# A helical minibinder against a Cotesia lipocalin-family protein

The binder covers a patch of β-strands and neighbouring loops on a lipocalin/cytosolic fatty-acid binding domain-containing protein from Cotesia. The surface is rich in aliphatic side chains, with hydroxyl and charged groups among them. The binder is a helical chain of 82 residues.

Target sequence: MAEAVDCQKPQVELLDLDRYAGTWYTYERSCSDCMNLTKCSRASWSKPDQNGNSTVIISEFSEISFSLSEVTSKAYIEDNKIINKIYVPAVGTVQLEFWILATDYDTYSIVYSCKVDRDKPVIEGVIYTRTRQIDLNMTAIAQNVYNFQKIEMPAMIKVEQENCF

Starting binder: SEEERERARRELYEKLLELQREFGLTFILAVIVLRYVMRRKGYPFEWDYAPLITLDDLRDFVEDIASRNPELLEEVRRRRRR

Structure prediction before any mutation:
Amino acid sequence: MAEAVDCQKPQVELLDLDRYAGTWYTYERSCSDCMNLTKCSRASWSKPDQNGNSTVIISEFSEISFSLSEVTSKAYIEDNKIINKIYVPAVGTVQLEFWILATDYDTYSIVYSCKVDRDKPVIEGVIYTRTRQIDLNMTAIAQNVYNFQKIEMPAMIKVEQENCF
Amino acid sequence: SEEERERARRELYEKLLELQREFGLTFILAVIVLRYVMRRKGYPFEWDYAPLITLDDLRDFVEDIASRNPELLEEVRRRRRR
């Protein structure tokens, strides 16, 4: 196979997993061509263990099951990139890789990933907040973060965080 | 053989990626679709059986759940025609 296809590697600070622990609610996620069938998405990070591994519980409400679904995963840092491994019985281990472009640990986190899919770079992103409701224009904040990195922010959809009992 | 099993698993993963691309699903939702299809077919949710699920099986299920909402159903059918 003869091709050269590059994802941009952002310049990011080393993430402090102790400070990153806790719950992050999905404010917006990348979606260029999607159906909005989920809501109330969140990720809960444990503090890292002695080997630097955090347990990350990823959950969302699904219109298919009308219930909250959770997936448990492990995450650690390698070269300032988060490696997130999810075991799915019927599928095996799925590895996700992403960077935290910016976070203040107490309010928001701007997440970027990029992988080559069928010879094309595919950028995905997530905007997380510490609370389900936030009185900030997180889209504008994320856009500024992406602009600083000279990375094109992908199209985003808002994730519903109301009525998430 | 173990080689055949690994090839089948890679092919399954590609089916899930295609389902995600076609309908813009989250990873969790694509896995849920697979689980429901496997349950419907009477298979345990295990990697020896999951590769038996075809992409069309997955698409049909997405259309089935969409049938309860006419606007959603039309969107699903539009995407399948692409």

Binder helix 2 lies across the strands, helix 1 reaches target Val91 and Val94, and helix 5 meets the target loop around Met35. All structures and outcomes here are computed, with each verdict resting on how a predicted interface scores and none on an experiment.

## Contacts with the Met35 and Ala90 loops

Trial 1 applies F23K/V33S/A50M to the starting design. Binder Phe23 packs against target Met35 and shares a backbone hydrogen bond with it, binder Val33 grazes target Ile64, and binder Ala50 rests on target Ala90. The variant is expected to be a much weaker binder, and it cannot be placed reliably on the target. Putting a charged lysine beside methionine may be costly, but the mutations cannot be judged separately.

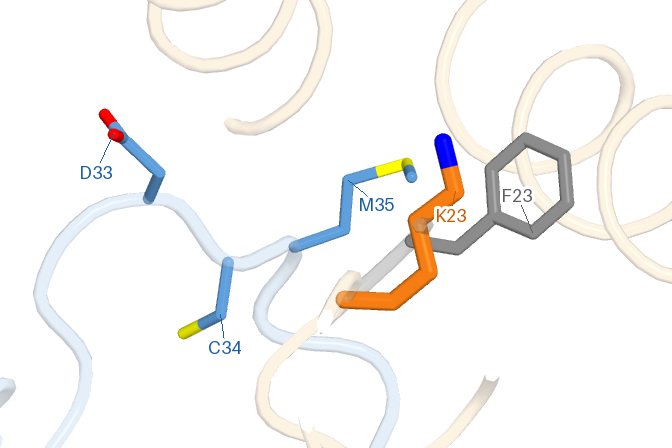
F23K near target Asp33, Cys34 and Met35, with the old side chain gray, the new one orange and target residues blue. Here and below, any dashes link polar atoms that lie close in one sampled model; the text counts only contacts that most of the models share.

Trial 2 is F45L, in a binder loop where Phe45 lies against target Val88, Pro89 and Ala90. The mutation is predicted to be harmful, and the binding mode becomes uncertain. Leucine is still hydrophobic, so the broad, flat ring may be what suits this stretch of the target.

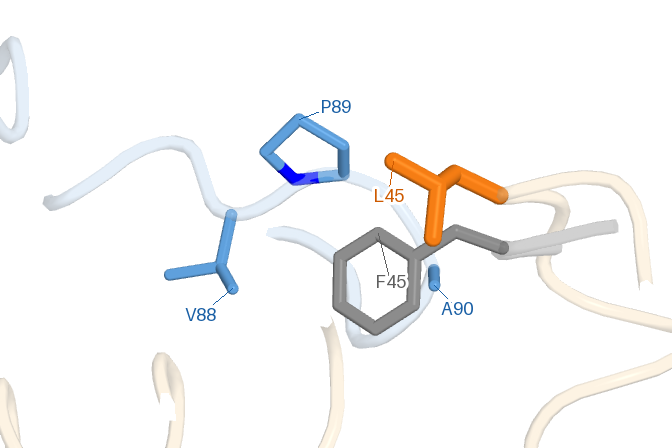
F45L beside target Val88, Pro89 and Ala90.

Trial 3 makes R79F in helix 5. Binder Arg79 forms a salt bridge with target Asp33, hydrogen-bonds to the backbone of Asp33 and Cys34, and packs along that loop as far as Met35. The predicted effect is strongly negative, with no trustworthy arrangement of the complex. Phenylalanine has neither charge nor side-chain hydrogen-bond donors, which probably explains the loss. The starting design remains the running best.

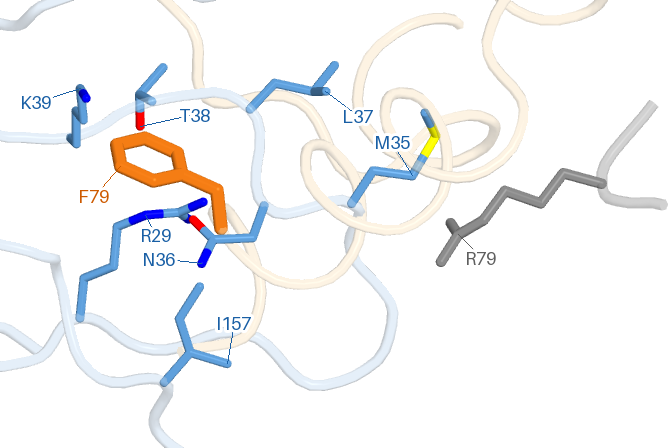
R79F, with the variant laid onto the earlier pose, near target Met35, Asn36, Leu37 and Thr38.

## Helix 2 and the surrounding helices

Trial 4 introduces L29D in helix 2, where binder Leu29 packs against target Leu37, Thr38 and Ile64. This is expected to enhance affinity, and the variant becomes the running best. Asp29 hydrogen-bonds to target Thr38 and Ser62 and still touches Ile64. Those bonds plausibly outweigh the nearby like charge of target Glu60 and the lost packing of binder Thr26 on Glu60 and binder Phe61 on Ile64.

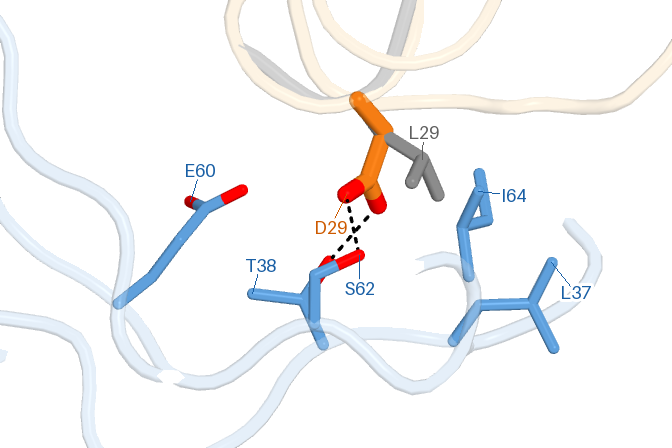
L29D among target Leu37, Thr38, Glu60, Ser62 and Ile64.

Trial 5 tests R78F at a helix 5 position with no stable contact to the target. It is predicted to be harmless but no help, and is not kept. Phe78 finds no lasting partner either, so the same substitution as at neighbouring position 79 probably matters little here because it removes no interaction of its own.

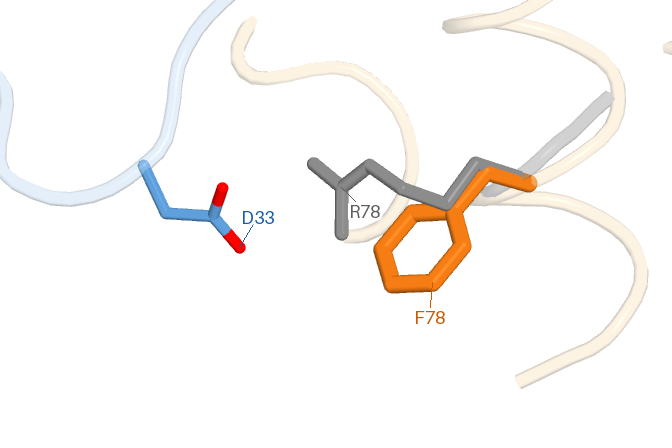
R78F with target Asp33.

Trial 6 combines D29Q/L34Y/R82L. Binder Asp29 has its hydrogen bonds to target Thr38 and Ser62, binder Leu34 brushes target Val91, and binder Arg82 forms a salt bridge with target Asp33. The combination is far inferior by the score. The binder adopts a different pose, with Gln29 against target Val71, Val88 and Pro89 and hydrogen-bonded to the Tyr87 backbone, while Tyr34 and Leu82 hold no steady contact. Giving up polar anchors in separate places may release the original pose, though no single mutation can be blamed.

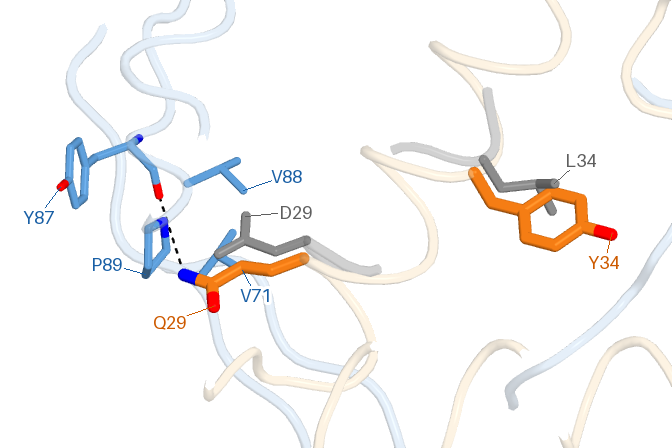
D29Q and L34Y, with the old binder laid onto the new pose, near target Val71, Tyr87, Val88 and Pro89.

Trial 7 is A50F alone, at the helix 3 alanine that rests on target Ala90. It is expected to reduce affinity sharply. Phe50 still packs on Ala90, but binder Leu16 loses target Val91, while binder Glu75 gains target Met35. A bulky residue may disturb how the binder sits against the Ala90 loop, a reading also consistent with Met50 in trial 1.

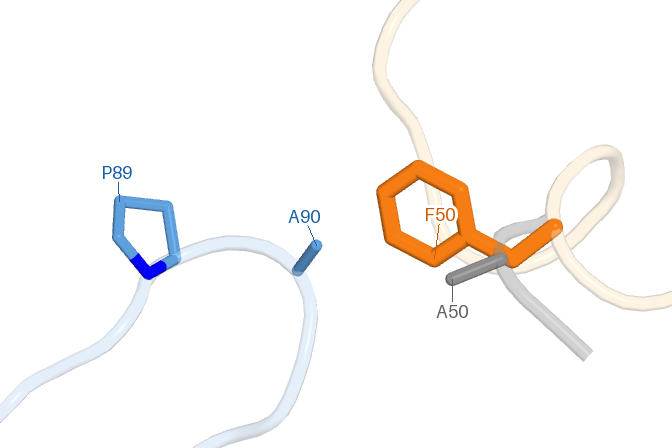
A50F beside target Pro89 and Ala90.

Trial 8 makes K15R in helix 1, where binder Lys15 does not engage the target consistently. The score is essentially unchanged, and lysine stays. Arg15 also lacks a steady partner, and exchanging similar charges away from the contact surface presumably alters little.

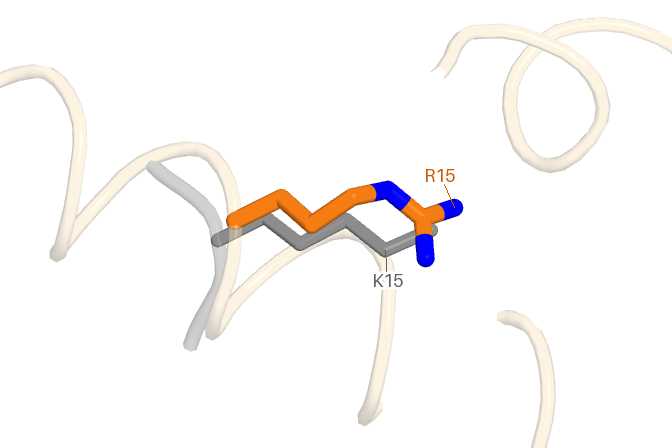
K15R, with no target residue close enough to be drawn.

In trial 9, I65H replaces a helix 4 isoleucine that packs on target Ile64. The predicted effect is neutral, so the running best stands. His65 retains that contact, reaches target Phe66 and hydrogen-bonds to the backbone of target Glu63. Meanwhile, packing is lost between binder Phe45 and target Pro89 and between binder Arg79 and target Cys34, so gains and losses may cancel.

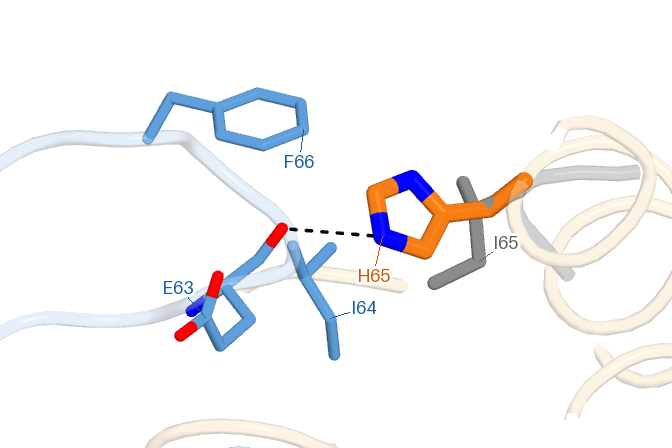
I65H next to target Glu63, Ile64 and Phe66.

Trial 10, V76A, shortens a helix 5 side chain that packs against target Met35. The variant is expected to be a weaker binder and is set aside. Ala76 only skims target Cys34 and Met35. Binder Val62 gains contact with Met35, but binder Asp29 loses its bond to target Thr38 and binder Val33 leaves target Ile64. Valine's extra methyl groups probably help enclose the methionine and keep the binder seated.

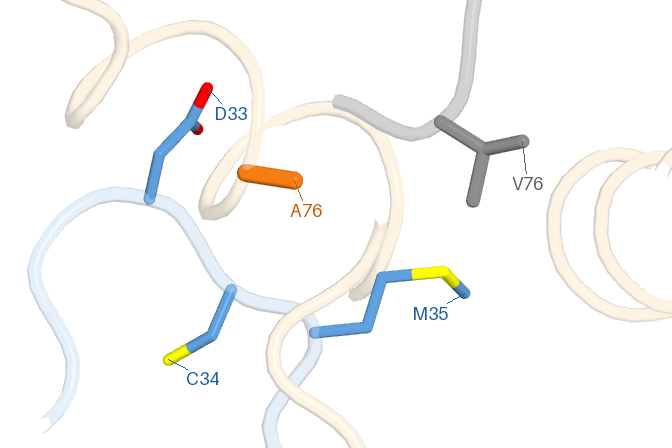
V76A, with the old binder laid onto the new pose, near target Asp33, Cys34 and Met35.

## Helix 3 and the loop before it

Trial 11 places E46F at a binder loop position that lightly touches target Pro89 and Ala90. Predicted affinity stays about level, and the mutation is dropped. Phe46 merely grazes Ala90, so the ring seems to have little to pack against. Binder Arg9, Leu12 and Tyr13 gain contacts with target Ala90 or Val91, while binder Leu16 and Ala50 lose theirs.

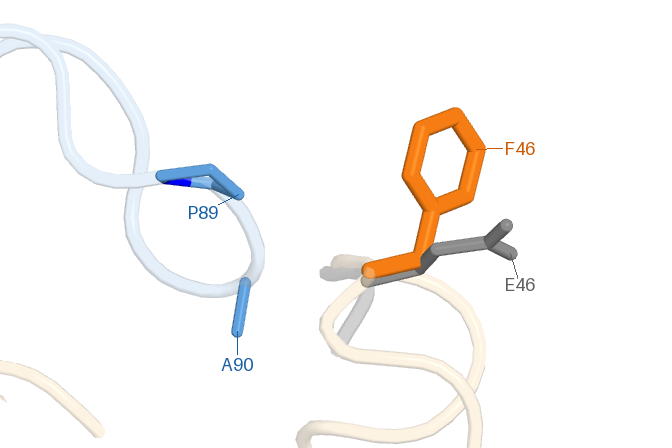
E46F near target Pro89 and Ala90.

Trial 12 is W47S in helix 3, where binder Trp47 packs on target Ala90. It is predicted to be helpful and joins L29D in the running best. The backbone of Ser47 hydrogen-bonds to the backbone of Ala90, suggesting that removing the large indole lets the main chains approach. Binder Thr26 and Asp29 lose their bonds to target Glu60 and Thr38, respectively. Helix 1 trades contacts just as in trial 11, where it brought no benefit, so the backbone bond is the likelier explanation.

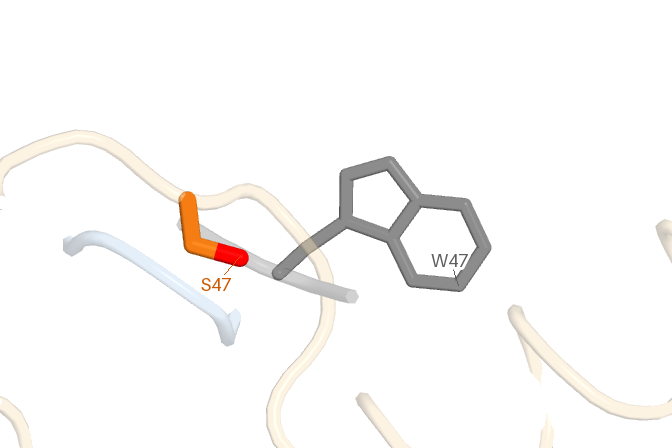
W47S, with the old binder laid onto the new pose and no target residue close enough to be drawn.

## The Ile64 loop and the strand surface

Trial 13 makes R68K in helix 4, where binder Arg68 has only glancing contact with target Phe66. The variant is on a par with the running best by the score and is not adopted. Lys68 packs on Phe66 and binder Ile32 gains target Glu60, while binder Asp29 loses its bond to target Ser62. Either long, basic side chain appears acceptable at this edge.

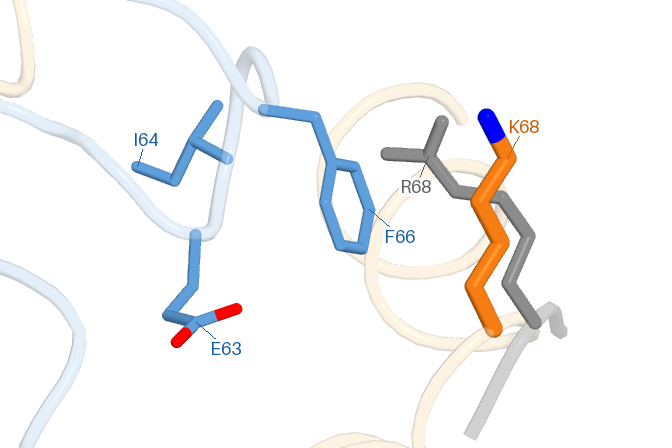
R68K near target Glu63, Ile64 and Phe66.

Trial 14 applies V33L to helix 2. In the running best, binder Val33 packs on target Ile64. The predicted effect is positive, and the mutation is carried forward. Leu33 itself has no steady target contact, and binder Asp29 loses both Ser62 and Ile64 of the target. However, binder Phe27 gains target Leu96, and binder Ile32 gains target Glu60 and Val71. The benefit therefore seems indirect: leucine favors helices more than valine does, and may help seat helix 2 on the strands.

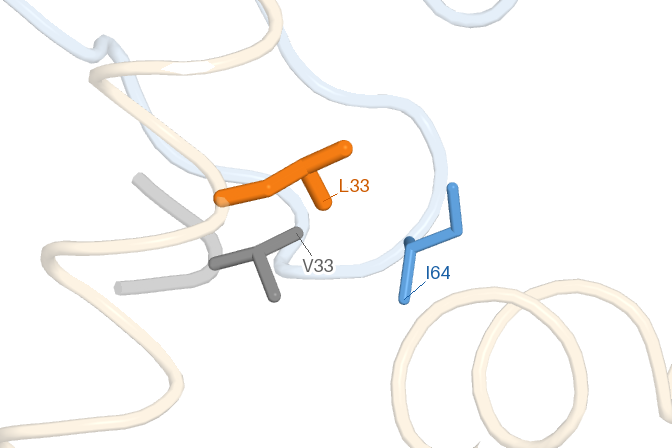
V33L with target Ile64.

Trial 15 combines D29L/V31I/R35Q, all in helix 2. Binder Asp29 now lacks its hydrogen bonds but remains near the negative charge of target Glu60. Binder Val31 packs on target Val88, and binder Arg35 hydrogen-bonds to the backbone of target Glu70. The variant is superior by the score and becomes the running best. Leu29 packs on target Leu37 and Ser62, Ile31 keeps Val88, and Gln35 lies against target Pro89. Binder Thr26 regains its bond to Glu60, although some packing by binder Phe27, Ile32 and Tyr36 is lost. Aspartate may have been useful only while its hydrogen bonds offset the repulsion, but none of these mutations is isolated on this background.

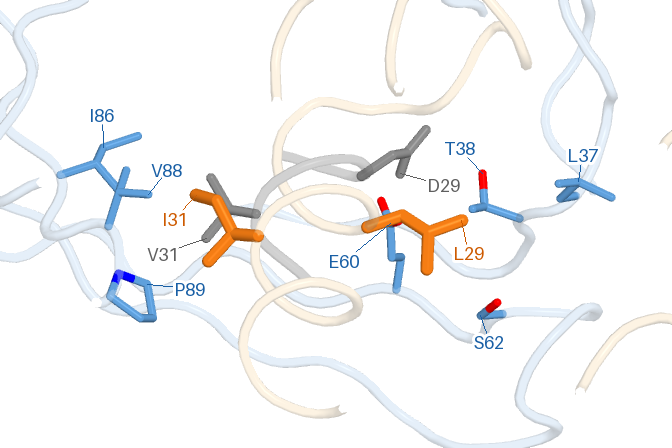
V31I and D29L near target Leu37, Glu60, Ser62, Val88 and Pro89.

## What this target asks of a binder

The overall best is the design from trial 15. It carries V31I/V33L/R35Q/W47S, with position 29 back at leucine. It is expected to be a far stronger binder than the starting design, and its interface is predicted with confidence.

Final binder: SEEERERARRELYEKLLELQREFGLTFILAIILLQYVMRRKGYPFESDYAPLITLDDLRDFVEDIASRNPELLEEVRRRRRR

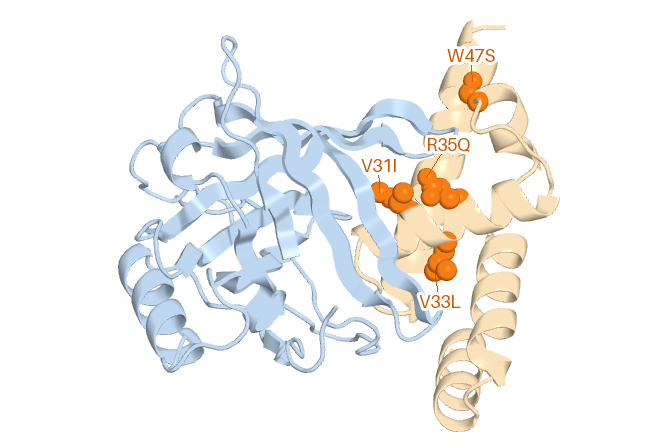
The whole final complex, with the target pale blue, the binder pale orange and side chains that differ from the start as orange spheres.

The predictions favor a hydrophobic helix 2 across the strands. Binder Phe27 covers target Ile86, Val94 and Leu96, binder Ile28 meets target Ile58 and Val71, and binder Thr26 hydrogen-bonds to target Glu60, though these positions are never varied. Leucine is preferred to valine at binder position 33. Position 29 depends on its setting, accepting aspartate when it reaches the target's hydroxyl groups and leucine in the final arrangement.

At the target's Met35 loop, the predictions favor binder Arg79 for Asp33 and the adjacent backbone, and binder Val76 for Met35. Binder Phe23 and Arg82 also hold this loop, but are changed only in combinations. At the target's Pro89 and Ala90, the preferred binder residues are an aromatic Phe45, a small Ser47 and a small Ala50.

The changes to avoid are removing the charge and hydrogen bonds at binder position 79, shrinking 45 or 76, and adding bulk at 50. The substitutions tried at binder positions 15, 46, 65, 68 and 78 bring no predicted gain, even where they add contacts.